# Tuning a nanobody against SecB

The target is the preprotein translocase subunit SecB from unclassified Candidatus Altiarchaeales.

Target sequence, possibly a single domain: MPVINVRITNINGNRNEKAKIKDNIEIKSNFRIVSTKMEKDNSGENLLRVNFSFDVQYNPSVGDIELKGYLLYKSPDLNKLVKESDDKITLEPDIIKEISTVILRESLLESSMIARKLRLPVPIRLPEITAKFQATEFAKAS

Starting nanobody, numbered sequentially along the chain: QVQLVESGGGLVQAGGSLRLSCAASGSTFNIILMGWYRQAPGKQRELVAAITNQGSIYYADSVKGRFTLSRDNAKNTVYLQMNSLKPEDTAVYYCNVFRFDDYWGQGTQVTVSS

Structure prediction before any mutation:
Amino acid sequence: MPVINVRITNINGNRNEKAKIKDNIEIKSNFRIVSTKMEKDNSGENLLRVNFSFDVQYNPSVGDIELKGYLLYKSPDLNKLVKESDDKITLEPDIIKEISTVILRESLLESSMIARKLRLPVPIRLPEITAKFQATEFAKAS
Amino acid sequence: QVQLVESGGGLVQAGGSLRLSCAASGSTFNIILMGWYRQAPGKQRELVAAITNQGSIYYADSVKGRFTLSRDNAKNTVYLQMNSLKPEDTAVYYCNVFRFDDYWGQGTQVTVSS
């Protein structure tokens, strides 16, 4: 069972107050693994450090959000999932799926909070409220 | 949420070539991996090749040097060029897209006759 720690270390957000907002803002988000490194913890066990970036672009020129951070991945199977050569680390697709899921969840949550502070749409699809309201009685305030 | 359209399978003689394609549509932002798996009768589905959103490509050892994966980002389409085909490559080939979960194509049969 892997141990995964994620830390966002840099947050940048911008809104162009002079942008003319039309019916649709195009939201594009991008996740990137910036670099990887094999490290050892205090107990001498191997772990994988993954430096990442996540950005959200609000087109046309409405705003942007950028997050940078790292993930530490520790697993008994790490040597089977990661192959290190002289100048490269190769990750098996299964570990890429696992780490990217964690990074994307954290990045989408954090960027949604920043988007709200900047009055930009959240970069995730929220459920719609499709309510058929029926009249209900409410207590009068004293 | 992601729709996959596969094409390009068929029957080919050993030593021949085929090119598979898979187009993804729908909610395609934040696709992390695209690629191909295969399943021969009586065997487990195995990874053939996958490409990351950053262009890094992984190949199974059994296909390295013979198969080439490429991607057209504008069309959200991956291509698997299969050269020097062997009877052992006979399988149903499945397009795979990963975006939080796996999405699978219906599969396309590749048959390599000796």

Every structure and every gain or loss in binding described here is a computational prediction, untested by experiment.

## The helical face and its edges

The first mutant is Leu33Arg/Asp102Glu. In the parent, Leu33 rests against target Pro93, Ile96 and Lys97, while Asp102 forms a salt bridge with that lysine. The pair is expected to hurt binding badly, and the mutant cannot be placed reliably on the target. Arginine probably suits this spot poorly, bringing positive charge to a nonpolar patch beside a lysine, though the longer glutamate may also disturb the salt bridge.

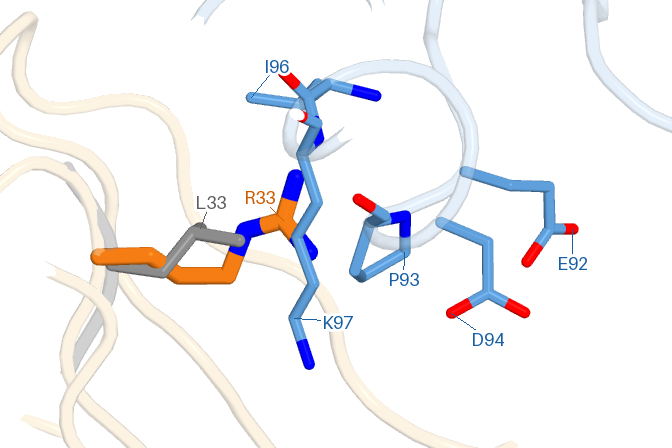
Leu33Arg overlaid on the parent's pose near target Pro93, Ile96 and Lys97, with the old side chain gray, the new one orange and target residues blue. The close-ups each come from a single predicted structure, whose polar contacts are dashed; the description keeps to bonds found in a majority of the models.

Phe29Gln/Ile32Glu changes two CDR1 residues. Phe29 only grazes target Ser29, whereas Ile32 nestles against target Phe31, Ser100 and Leu104. These mutations are also expected to hurt severely, and no dependable pose emerges. The cost of burying a carboxylate among hydrophobic side chains is a likely cause, although the two mutations are not separated.

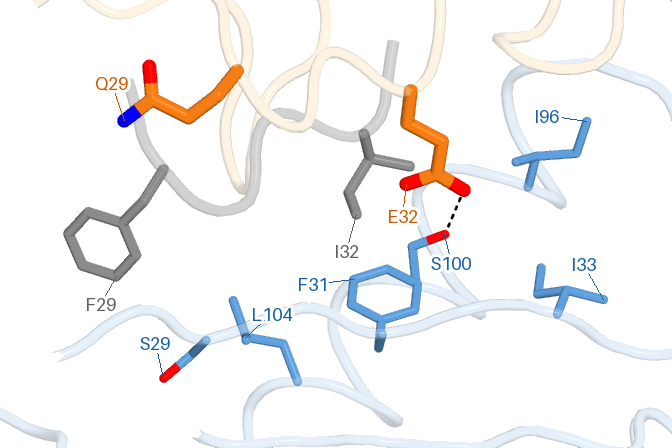
Phe29Gln/Ile32Glu with target Ser29, Phe31, Ser100 and Leu104.

Ile32Thr/Asn96Glu/Asp102Trp alters the same isoleucine and two neighbors of target Lys97: Asn96, which brushes it, and Asp102, which pairs with its charge. The combination is expected to hurt greatly. Its binding geometry is uncertain, but threonine offers less nonpolar surface and tryptophan cannot form a salt bridge, so several losses may add up.

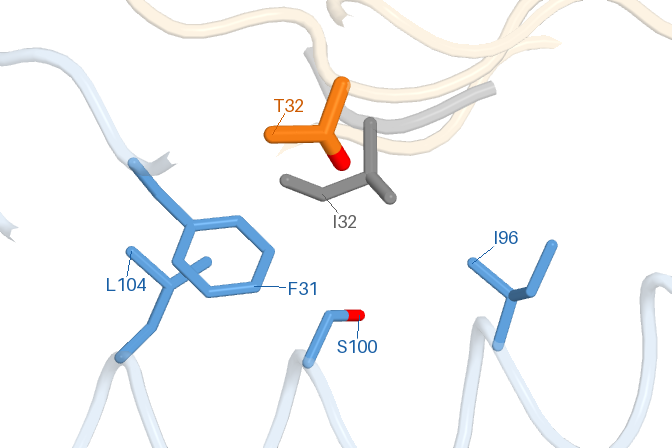
Ile32Thr overlaid on the parent's pose among target Phe31, Ile96, Ser100 and Leu104.

In Tyr58Trp/Phe100Val/Asp102Thr, the salt-bridging aspartate is replaced along with two aromatic residues. Tyr58 lies against target Glu92 and Pro93 and hydrogen-bonds to the glutamate, while Phe100 covers target Leu104 and Leu108. Predicted binding is badly hurt, with no trustworthy pose. A smaller side chain over the leucines and the missing charge are plausible causes, and the bulky tryptophan could contribute.

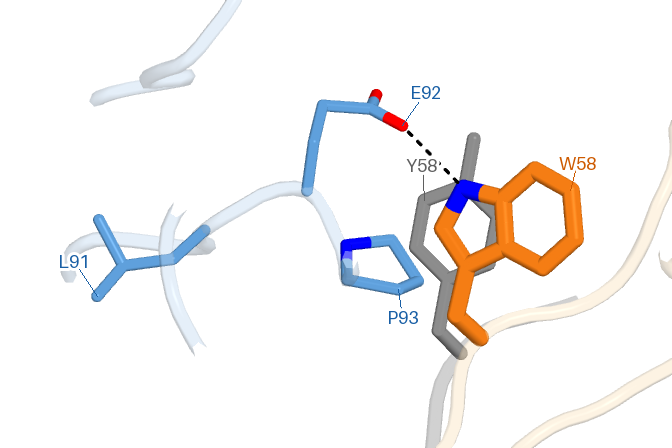
Tyr58Trp beside target Leu91, Glu92 and Pro93.

## Asparagines near target Lys97 and Phe31

Asn96Asp changes a single CDR3 residue, one that makes only glancing contact with target Lys97. It is expected to hurt a great deal, leaving the nanobody without a convincing placement. An acid near a lysine looks attractive, and the contacts do not explain the loss. The asparagine may instead support the shape of CDR3.

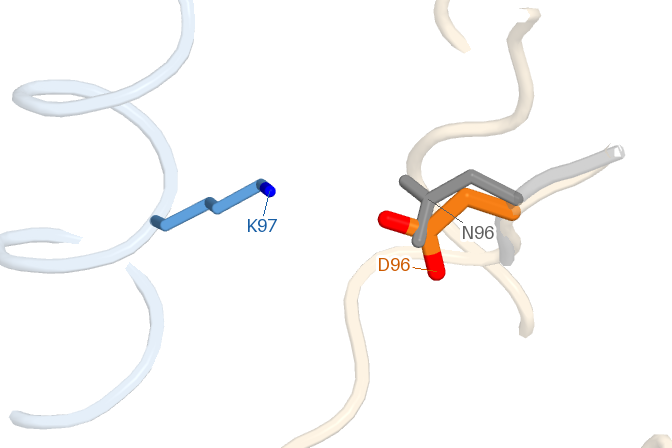
Asn96Asp overlaid on the parent's pose near target Lys97.

Asn53Phe replaces a CDR2 residue that hydrogen-bonds to the backbone of target Phe31. The mutation is expected to hurt. The new ring scarcely reaches Phe31, although binder Phe29 now settles against target Lys28 and Ser29. That added packing apparently fails to repay the lost hydrogen bond to the target's strand.

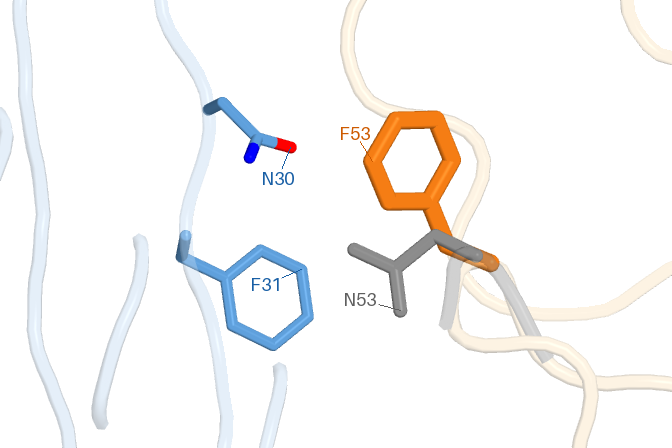
Asn53Phe beside target Asn30 and Phe31.

Asn96Ser puts a small, neutral side chain in place of the asparagine that skims target Lys97. It is expected to hurt sharply, and again the pose is unresolved. Since serine and aspartate both fare poorly, added charge cannot be the whole explanation. The amide itself may matter, perhaps through hydrogen bonds within the nanobody.

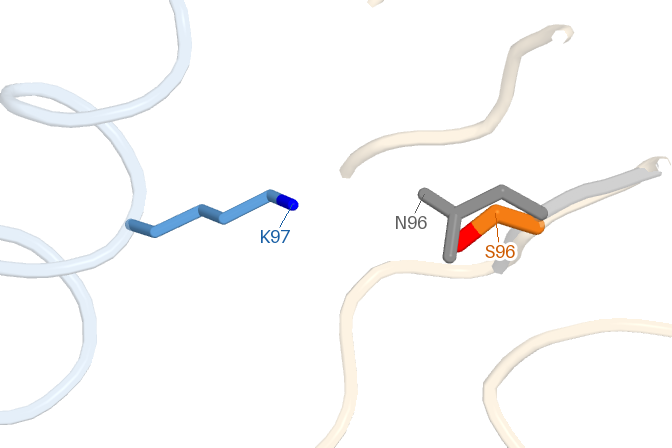
Asn96Ser overlaid on the parent's pose near target Lys97.

## The leucine patch and the Lys97 side chain

Asn30Leu/Tyr58Ser/Arg99Lys spans all three CDRs. Binder Asn30 hydrogen-bonds to target Ser29, Tyr58 engages target Glu92 and Pro93, and Arg99 has no lasting target contact. This mutant is expected to help, and it becomes the parent. Leu30 reaches target Ser29, Phe54, Leu104 and Leu108. Ser58 keeps the Pro93 contact but gives up Glu92, and Lys99 still has no steady partner. Filling a hydrophobic patch between the strands and the helix is the likeliest source of the gain, though no mutant isolates the leucine.

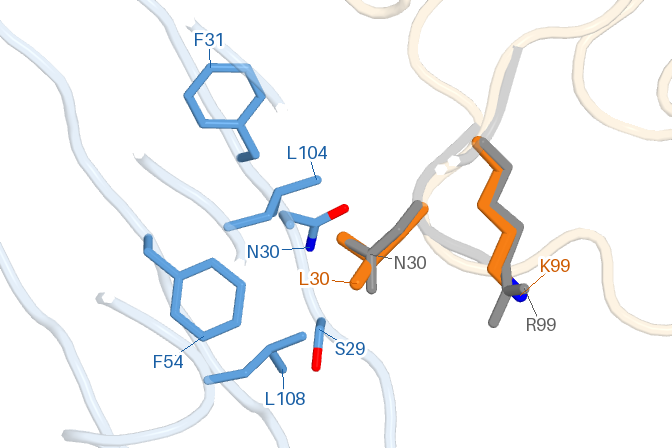
Asn30Leu and Arg99Lys, shown with target Ser29, Phe54, Leu104 and Leu108.

Ser58Tyr/Phe98Glu restores tyrosine where serine touches target Pro93 and replaces the ring that leans on target Lys97. Together they are expected to hurt heavily, and no reliable complex is predicted. Tyrosine was compatible with the starting pose, so suspicion falls on Glu98. Lysine has a long hydrocarbon stem, which an aromatic ring may suit better than another acid does.

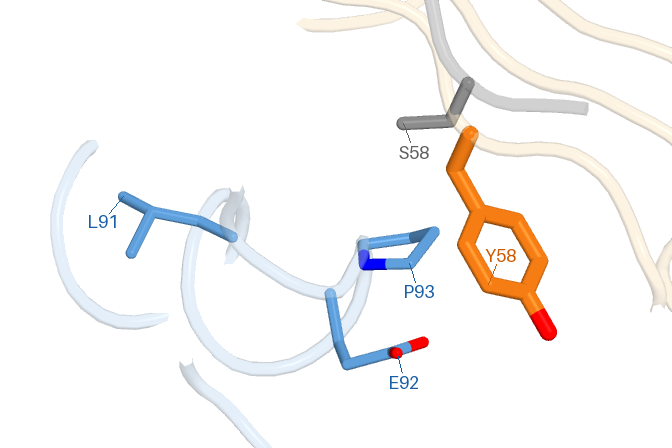
Ser58Tyr beside target Leu91, Glu92 and Pro93.

Leu30Asn/Phe98Arg reverts the leucine that contacts target Phe54, Leu104 and Leu108, and swaps the ring on target Lys97 for a positive side chain. Modelled binding is severely hurt, and the nanobody finds no clear orientation. Uncovering the hydrophobic patch and putting like charges together could both contribute.

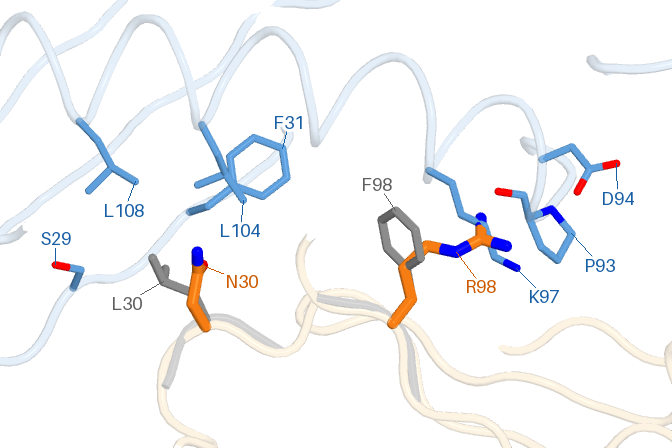
Leu30Asn/Phe98Arg overlaid on the parent's pose near target Ser29, Lys97, Leu104 and Leu108.

## Target Pro93 and the strand edge

Ala50Val enlarges a CDR2 residue that only just reaches target Pro93. It is expected to make little difference, so the parent is retained. Val50 presses on the proline and binder Asn53 gains packing against target Phe31, but binder Leu47 and Ser58 lose their contacts with Pro93. The gains and losses seem to cancel.

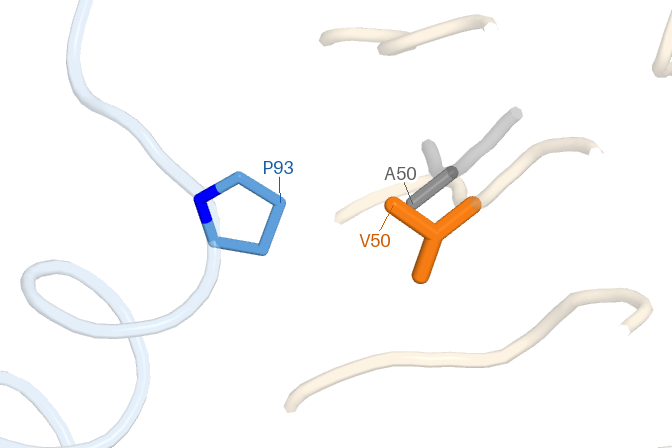
Ala50Val beside target Pro93.

Phe29Ser removes a CDR1 ring that, in the current parent, lies against target Ser29. The mutation is expected to help and is carried forward. The new serine makes no persistent target contact, yet packing appears elsewhere: binder Thr52 on target Ile96, Asn53 on target Phe31, and Phe100 on target Arg105. Removing bulk at the rim may let the other loops seat more closely.

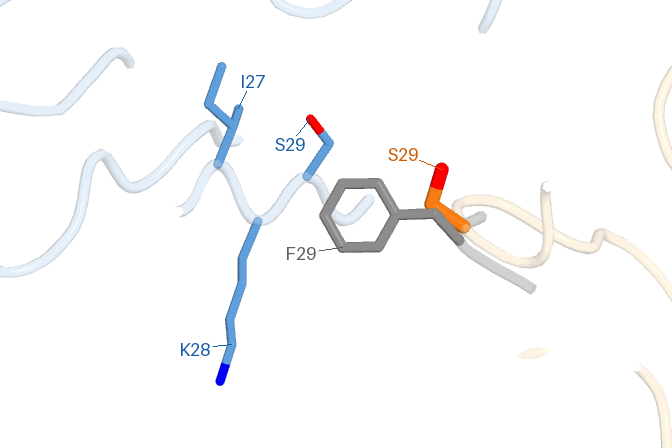
Phe29Ser beside target Ile27, Lys28 and Ser29.

Leu30Gly/Ile32Leu/Asn53Phe changes three residues along the target's strand. Leu30 fills the patch around target Phe54, Ile32 sits between target Phe31 and the helix, and Asn53 both touches Phe31 and bonds to its backbone. The mutant is expected to hurt greatly, and the nanobody shifts position. Gly30 hardly meets target Asn30, Leu32 contacts target Phe31 and Ile96, and Phe53 moves onto target Ile33 and Ile96. Binder Gln54 leaves the strand for the backbone of target Ile89 and Leu91, while binder Tyr37 gains a hydrogen bond to target Lys97. These new bonds apparently cannot replace the hydrophobic anchor and the grip on the strand.

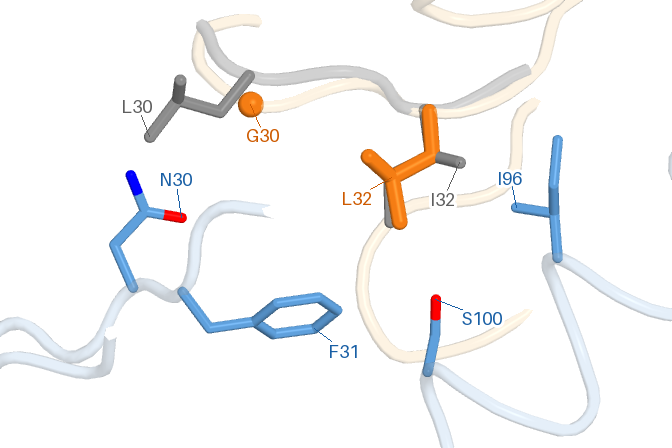
Leu30Gly and Ile32Leu near target Asn30, Phe31, Ile96 and Ser100, with the parent overlaid on the mutant's pose.

Gln54Lys/Phe98Asp introduces two charges. Gln54 lies along target Arg32 and Ile33 and hydrogen-bonds to the Ile33 backbone, while Phe98 covers target Lys97. The pair is expected to hurt badly, with no credible pose to inspect. Lys54 could be repelled by target Arg32, and Asp98 gives up aromatic packing. Every charged replacement of Phe98 accompanies a large predicted loss, though always alongside another mutation.

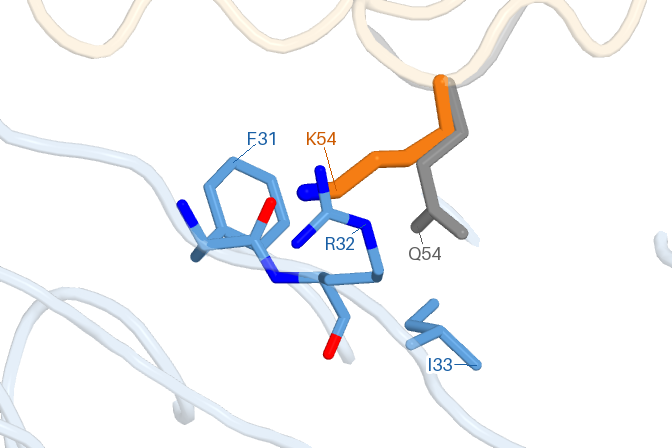
Gln54Lys overlaid on the parent's pose beside target Phe31, Arg32 and Ile33.

Ala50Val/Thr52Ser enlarges one CDR2 side chain and trims another. In this parent, Ala50 has no stable target contact and Thr52 touches target Ile96. The pair is expected to help, and both mutations are kept. Val50 now meets target Pro93, while Ser52 has no regular contact. Valine alone was neutral, so the smaller serine may give it room to settle. That earlier test preceded Phe29Ser, however, so the changed background could also matter.

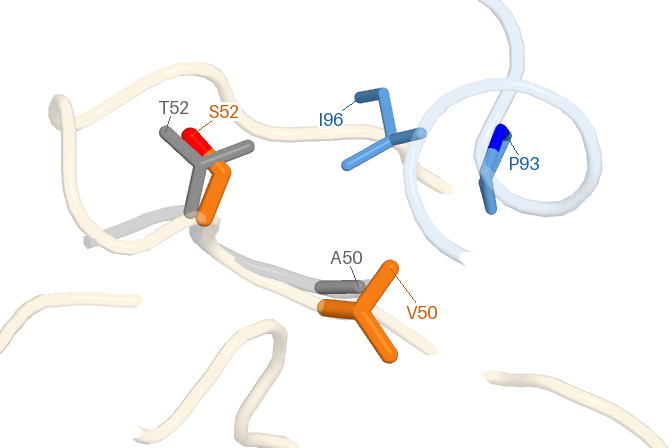
Ala50Val/Thr52Ser with target Pro93 and Ile96.

## The whole interface

The best design carries Phe29Ser/Asn30Leu/Ala50Val/Thr52Ser/Tyr58Ser/Arg99Lys. It is predicted to bind far better than the starting nanobody, with a confidently modelled interface.

Final sequence: QVQLVESGGGLVQAGGSLRLSCAASGSTSLIILMGWYRQAPGKQRELVAVISNQGSISYADSVKGRFTLSRDNAKNTVYLQMNSLKPEDTAVYYCNVFKFDDYWGQGTQVTVSS

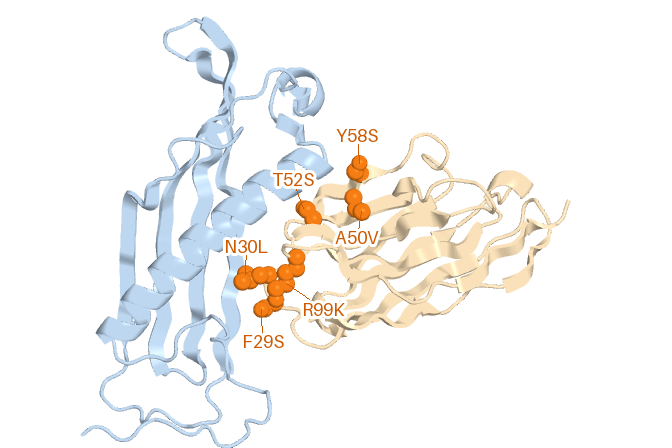
The final complex, with the target pale blue, the nanobody pale orange and side chains that differ from the start as orange spheres.

The predictions favor a binder that covers the target's helical face and adjoining strands with nonpolar side chains. Leu30 fills the patch formed by target Phe54, Leu104 and Leu108, and Ile32 bridges target Phe31 and the helix. Leu33 covers target Pro93, Ile96 and Lys97, while Phe100 rests on target Thr101 and Leu104. Valine at binder position 50 and serine at 58 add modest bulk against target Pro93, and small side chains are favored at binder positions 29 and 52, the latter tested only together with Val50.

Polar groups are favored where they have specific partners. The amide residues Asn53 and Gln54 hydrogen-bond to the backbone of target Phe31 and Ile33, and target Lys97 takes both an acid, Asp102, and an aromatic ring, Phe98. Binder Asn96 is best retained despite its minimal contact with the target.

The predictions argue against a bulky ring at binder position 53. On the less direct evidence of combined mutations, they also disfavor charges at binder positions 32, 33 and 98, lysine at 54, shrinking Leu30 or Phe100, and replacing Asp102.